Q: The target is a pectinesterase inhibitor from Myrtoideae: MVKDICSKTQDPVFCMQVLAYDPPTKGAALLRSLALFSLDLAQAGASEARIAIDARINSTGDPQLREAFIECSAAYGAAVSALRDADKLLVSGDYVSLRTRASGVAAQVEQCQTSLKLKQEARQDPIGVKNNDLKRICSIILAISNLLLALN

The starting binder is a nanobody: DVQLVESGGGLVNPGGSLRLSCAASGRSISTYSMGWFRQAPGKEREFVVAINPSGSTIDAVSLEGRFTISRDNAKNTVYLQINSLRPEDTAVYYCASSVITRVRHLLLPSLYHYWGQGTLVTVSS

Co-folded model of the target and the binder:
């Protein structure tokens, strides 16, 4: 089950690390449990990234890099909002809306990453680590949402 | 601010053991979660093991329990015990600290706030 989920994600090795445990449940209950954990990680990651980005706005002296962080702050504001109460979509079985929320978060993260690359060395930036984490978590949520939809 | 300095890396034989240390300064680590990550040449940084303030731990399943974290709050130091060393364990090992105390979150490098500069472990082939 976990191997099959992870083969459909952006980063199967990361996915195997995140989902590595052996719950007693099977089928849709297992998928919902794994999605709930992945949502908890996404919410924590998005909230911490927003704090870090806002600190970078206040500390950077380069106007063009500061503009990129402002764009990232807006993107992460939207991501935090999209993740708010996403666990309720999962619990209520609204997997279409859950998938839409996860896709939206991934798009916002990619917008932030693009803004950073256009302005400076994005791969050396600590915000790039946060972008990569959240993007990979979103791909797990998307894979699970698709599997849940296929079972219905 | 918390400053973290890793030590204890070096060249070791396969099958051997090594203990890494992470000395913290600036603040007590007693309220921080602490974690170890590693980065092999050409690879992304990966999670190894973490411990929260209450002593709860989480480790990377792929590492098969060969890596154990411990903390000594009196010495303001965190340790990584590595057993049954393999050539694929060759990497730079990083210590990190986080204000996040939920142990399941500690597998994410993006949730750590302070990082050491790393110590190199080389396992001969």
């Amino acid at each position: 089950m976990v191997k099959d989920i992870c083969s459909k994600t952006q980063d199967p090795v990361f996915c195997m690390q995140v989902l590595a445990y052996d719950p007693p449940t099977k089928g849709a209950a297992l998928l919902r449990s794994l999605a709930l954990f992945s949502l908890d990680l996404a919410q924590a990651g998005a909230s911490e990234a927003r704090i870090a980005i806002d600190a970078r706005i206040n500390s950077t002296g380069d106007p063009q890099l500061r503009e990129a962080f402002i764009e990232c702050s807006a993107a992460y504001g939207a991501a935090v909002s999209a993740l708010r109460d996403a666990d309720k979509l999962l619990v209520s079985g609204d997997y279409v809306s859950l998938r839409t929320r996860a896709s939206g978060v991934a798009a916002q993260v990619e917008q932030c990453q693009t803004s950073l690359k256009l302005k400076q060395e994005a791969r050396q930036d600590p915000i790039g680590v946060k972008n990569n984490d959240l993007k990979r978590i979103c791909s797990i949520i998307l894979a699970i949402s698709n599997l849940l939809l296929a079972l219905n | 601010d918390v400053q973290l300095v890793e030590s204890g890396g070096g060249l070791v034989n396969p099958g051997g053991s090594l203990r890494l240390s992470c000395a913290a300064s600036g603040r007590s680590i007693s309220t921080y979660s602490m974690g170890w990550f590693r980065q092999a040449p050409g690879k992304e940084r990966e999670f190894v093991v973490a411990i929260n303030p209450s002593g709860s731990t989480i480790d990377a399943v792929s590492l098969e329990g060969r890596f154990t974290i411990s903390r000594d709050n009196a010495k303001n130091t965190v340790y990584l015990q590595i057993n049954s060393l393999r050539p694929e364990d060759t990497a730079v090992y990083y210590c990190a600290s986080s204000v996040i105390t939920r142990v399941r979150h500690l597998l994410l490098p993006s949730l750590y706030h302070y990082w050491g500069q790393g110590t190199l472990v080389t396992v001969s082939s």

With each chain numbered sequentially, rather than by an antibody scheme, how does the binder sit?

A: It lies against the target's helices, mainly through CDR3. Binder R102 and H105 engage target D40, while I100, L111 and H113 gather around target E48. Binder R104, L107 and L108 cover a hydrophobic patch including target F14, F37 and L41, and S110 hydrogen-bonds to target K130 and D133. All structures and binding effects here are computed, and would need confirming by experiment.

Q: Up, down or flat: how does the CDR3 mutant L108->M, P109->A affect binding?

A: Flat, by prediction, so the start remains the parent sequence. M108 keeps leucine's contacts with target L41 and I137 but loses F14, and A109 only grazes target D133, where proline packs. Binder E46 gains a hydrogen bond to target Q17. Another hydrophobic side chain seems tolerable at 108.

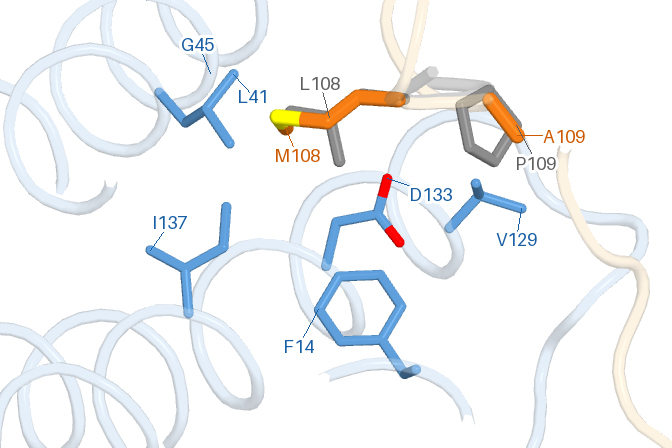
L108->M and P109->A near target F14, L41, D133 and I137, with old side chains gray, new ones orange and target residues blue. Only one of the repeated predictions is pictured each time, with dashes for its possible hydrogen bonds; the description keeps to bonds found in a majority of the models.

Q: Does I58->L in CDR2, with I100->W and R102->N in CDR3, weaken the interaction?

A: No, the predicted interaction tightens, and this becomes the parent sequence. Where isoleucine rests against target E48, W100 hydrogen-bonds to it and packs against target A44. N102 gives up the salt bridge to target D40, and L58 just reaches target Q17. Binder L107 also picks up target F14 and V18. Tryptophan's broad ring and NH donor may explain the gain, though the edits are not separated.

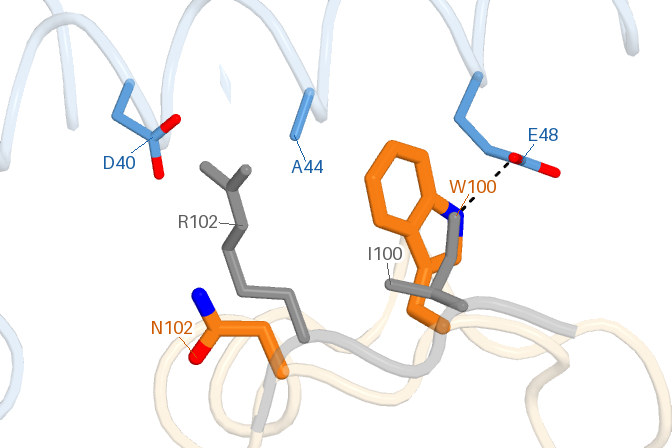
I100->W and R102->N beside target D40, A44 and E48.

Q: D59->S, W100->F and R104->G: keep or toss?

A: Toss; predicted binding worsens sharply, with no reliable bound arrangement. In the parent sequence, CDR2's D59 only brushes target Q17, so the other edits are likelier causes. Phenylalanine cannot donate tryptophan's hydrogen bond to target E48, and glycine removes the long side chain lying against target Y21 and F37.

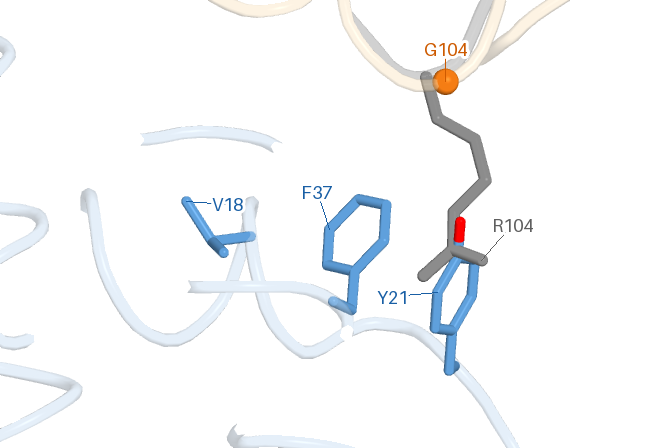
R104->G with target V18, Y21 and F37.

Q: Sort L107->I, P109->L and L111->E into a bin: stronger binder, weaker binder or no change.

A: Much weaker, as modelled, and the binder cannot be placed with confidence. L111 normally sits against target A44 and E48, so glutamate could bring two negative charges together. The other edits may disturb the packing of 107 against target F14, Q17 and V18, or of 109 against target V129 and D133.

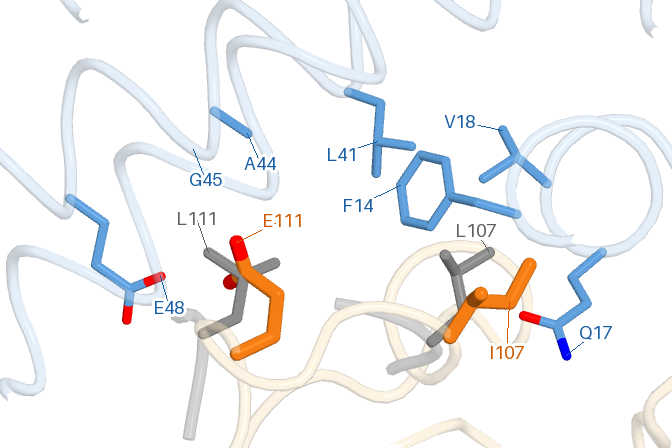
L107->I and L111->E among target F14, Q17, V18, A44 and E48.

Q: What's the verdict on L58->D with R104->S?

A: Unfavorable, with far weaker binding expected and no dependable docking. Serine is probably too short to replace arginine against target Y21 and F37. L58 hardly meets target Q17, but a new negative charge there could also contribute.

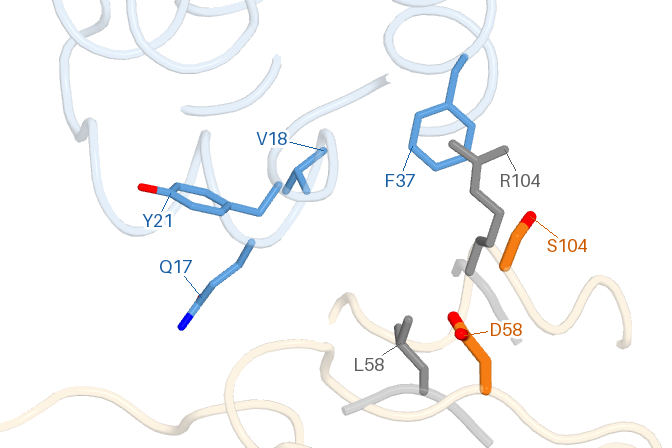
R104->S and L58->D near target Q17, V18, Y21 and F37.

Q: Does binding go up, down or stay flat with W100->S and S110->N?

A: Far down in the prediction, which leaves the pose uncertain. Serine at 100 removes the ring that meets target A44 and E48. Binder S110 holds target K130 and D133 through backbone hydrogen bonds, with a further bond to D133, and the larger asparagine may not fit so close.

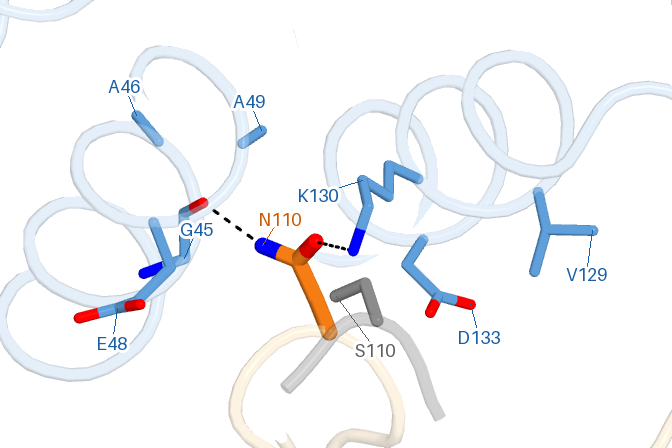
S110->N with target residues including V129, K130 and D133.

Q: Do S110->K and H113->W weaken the interaction?

A: Yes, the computed interaction is much weaker, and no convincing complex forms. Lysine might seem suited to target D133, but it may crowd serine's snug site, and target K130 is close by. At 113, bulky tryptophan may not reproduce histidine's hydrogen bond to target E48.

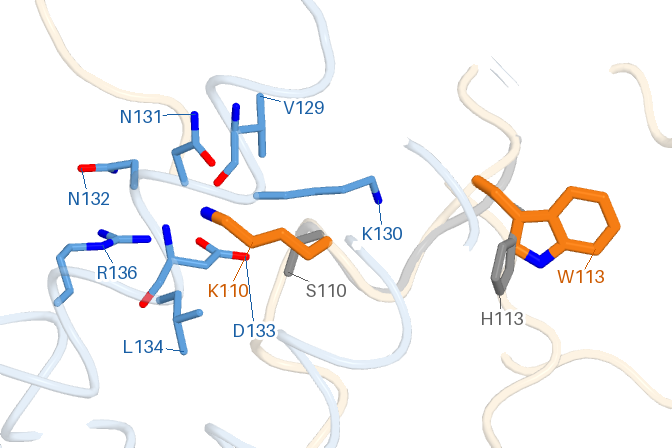
S110->K and H113->W laid onto the parent sequence's pose, with target K130, D133 and R136.

Q: Keep or toss L58->I, R104->G and L107->F?

A: Toss; expected binding falls steeply, without a trustworthy pose. Position 58 merely returns to its starting residue. Glycine again strips away the side chain covering target Y21 and F37, while a rigid phenyl ring may fit poorly where leucine meets target F14, Q17 and V18.

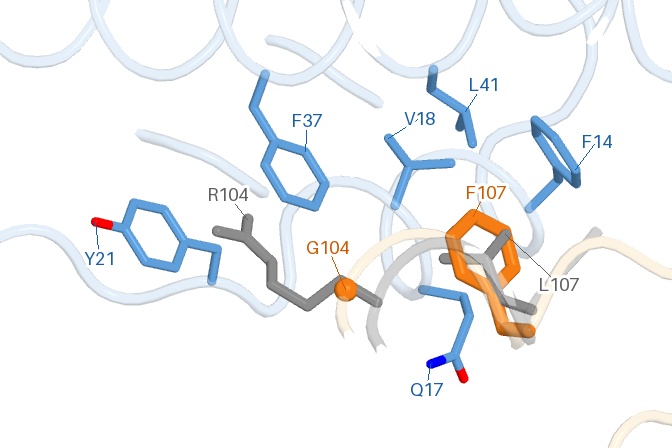
L107->F and R104->G beside target F14, Q17, V18, Y21 and F37.

Q: Stronger, weaker or no change: where does P109->S with H113->R belong?

A: Stronger, by prediction, and both edits enter the parent sequence. R113 replaces histidine's hydrogen bond to target E48 with a salt bridge, a plausible source of the gain. S109 touches target V129 and D133 more lightly than proline does. Elsewhere, W100 gains target S47, while L107 loses target F14 and L108 loses target I137.

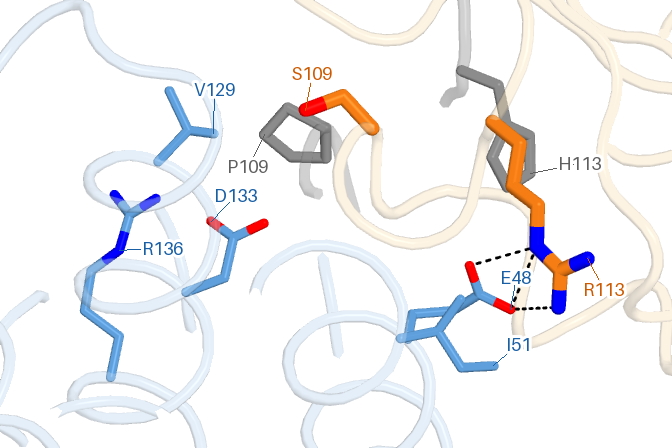
H113->R and P109->S near target E48, I51, V129 and D133.

Q: What's the verdict on N102->R, H105->K and L107->Y?

A: Strongly unfavorable for modelled binding, with no reliable placement. In the parent sequence, N102 skims target D40, H105 hydrogen-bonds to it, and L107 rests on target V18. Tyrosine may be too large at 107, or two long positive side chains may compete around D40. Arginine at 102 is accommodated in the start, so any harm from it would depend on its neighbors.

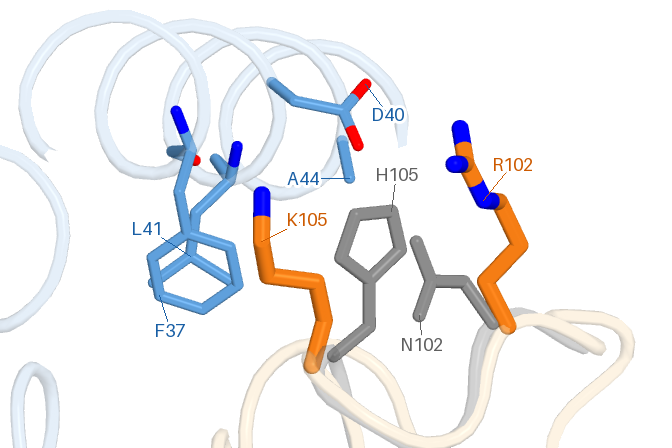
H105->K and N102->R laid onto the parent sequence's pose, with target F37, D40, L41 and A44.

Q: Up, down or flat for H105->K with L107->I?

A: Up, as computed, making this the parent sequence. K105 turns the hydrogen bond to target D40 into a salt bridge and still packs against target L41. I107 keeps target V18 and adds Q17, though W100 loses target S47. Each edit also appears in an earlier, much poorer mutant, which suggests that the accompanying residues caused the trouble there.

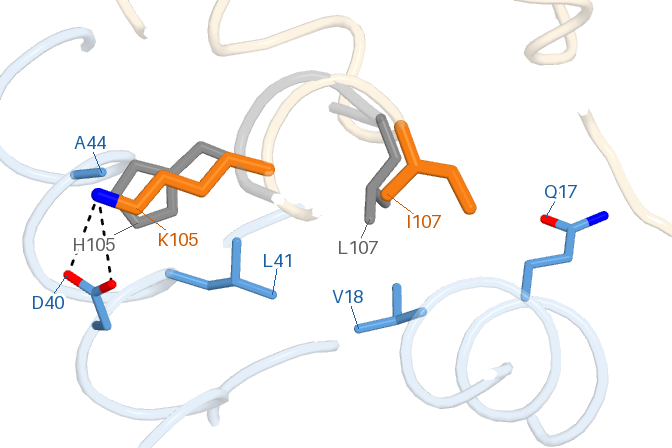
H105->K and L107->I with target Q17, V18, D40 and L41.

Q: Does R104->G with I107->G weaken the interaction?

A: Yes, greatly in the prediction, and the bound position becomes unclear. The edits remove the side chains that meet target Y21 and F37, and Q17 and V18. Two glycines could also make CDR3 too flexible to hold its shape.

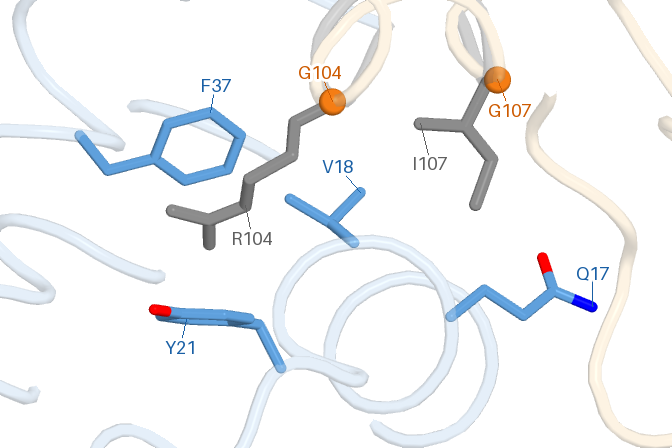
R104->G and I107->G laid onto the parent sequence's pose, beside target Q17, V18, Y21 and F37.

Q: R104->W, L108->Q and S110->Y: keep or toss?

A: Toss; computed binding is far worse, with no credible pose to inspect. Glutamine puts a polar group where leucine meets target F14 and L41, and tyrosine probably overfills the space by target K130 and D133. Tryptophan could in principle suit the target's aromatic Y21 and F37, but its own effect is hidden here.

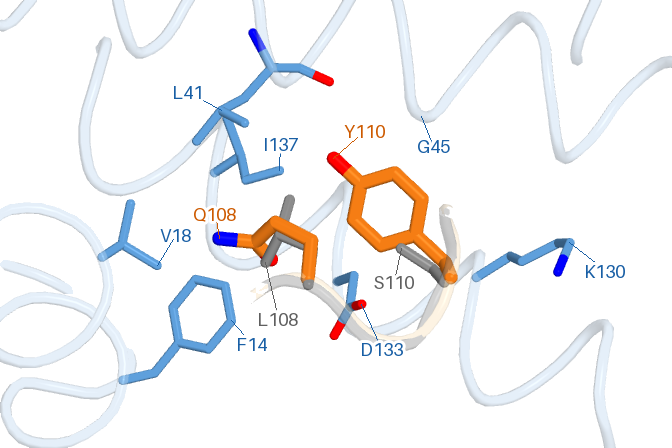
S110->Y and L108->Q laid onto the parent sequence's pose, near target F14, L41, K130 and D133.

Q: Which bin takes V99->L with R104->N: stronger, weaker or no change?

A: Weaker, by prediction, although the binder still docks. N104 keeps target Y21 but loses F37, suggesting that arginine's reach matters. L99, also in CDR3, loses valine's faint touch on target E48. New contacts from L108 to target D133 and from R113 to target I51 apparently do not compensate.

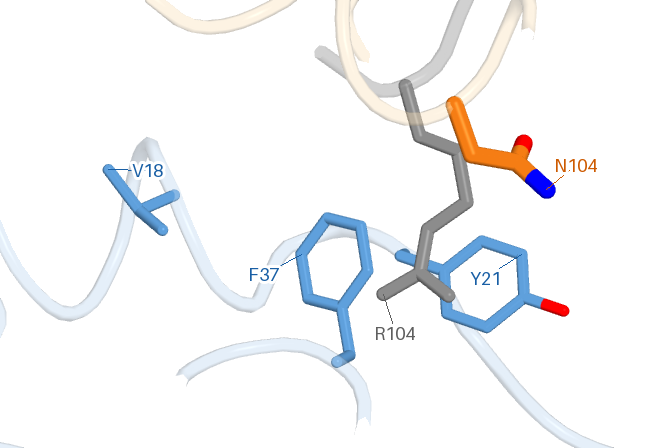
R104->N beside target V18, Y21 and F37.

Q: What's the verdict on W100->L, R104->W and R113->N?

A: Unfavorable, with much weaker predicted binding and no settled pose. Leucine cannot hydrogen-bond to target E48 through its side chain, and asparagine cannot form the salt bridge, so two polar links to that residue are probably lost together. That again obscures how tryptophan suits target Y21 and F37.

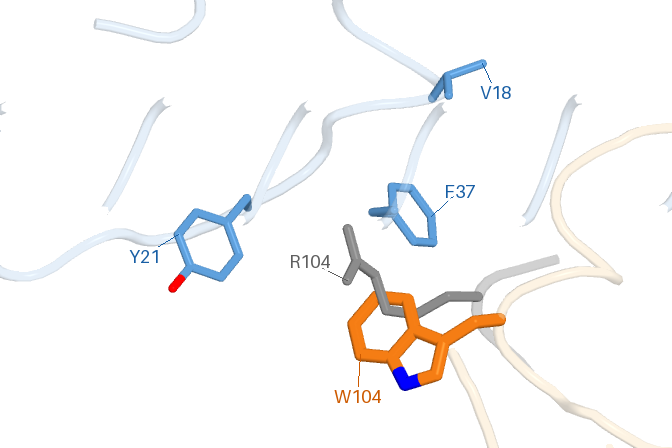
R104->W with target V18, Y21 and F37.

Q: Which design ranks best overall?

A: The one carrying I58->L, I100->W, R102->N, H105->K, L107->I, P109->S and H113->R: DVQLVESGGGLVNPGGSLRLSCAASGRSISTYSMGWFRQAPGKEREFVVAINPSGSTLDAVSLEGRFTISRDNAKNTVYLQINSLRPEDTAVYYCASSVWTNVRKLILSSLYRYWGQGTLVTVSS

Its predicted binding is far better than the start's, with moderate confidence in the interface. Outside CDR3, binder framework residue E44 forms a salt bridge with target R136, though it also lies near the like-charged target D11.

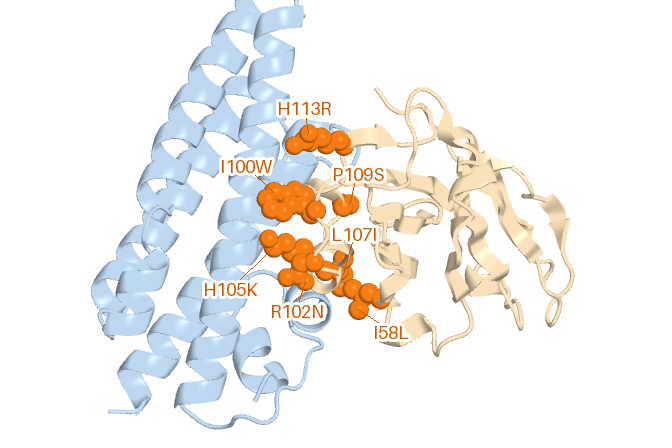
The whole final complex, with the target pale blue, the binder pale orange and side chains that differ from the start as orange spheres.

Q: So what does this target want from a binder?

A: The predictions favor a CDR3 that pairs positive charges with the target's acids: K105 with D40, and R113 with E48, which W100 also hydrogen-bonds. They favor medium-sized hydrophobic side chains at binder 107, 108 and 111, against target V18, F14, L41 and A44. Long R104 spans target Y21 and F37, while small S110 bonds closely to target K130 and D133.

They disfavor shortening 104, enlarging 110, replacing W100, and placing aromatics or glycine at 107, a polar residue at 108 or an acid at 111. Every mutant combines edits, so each preference is an inference.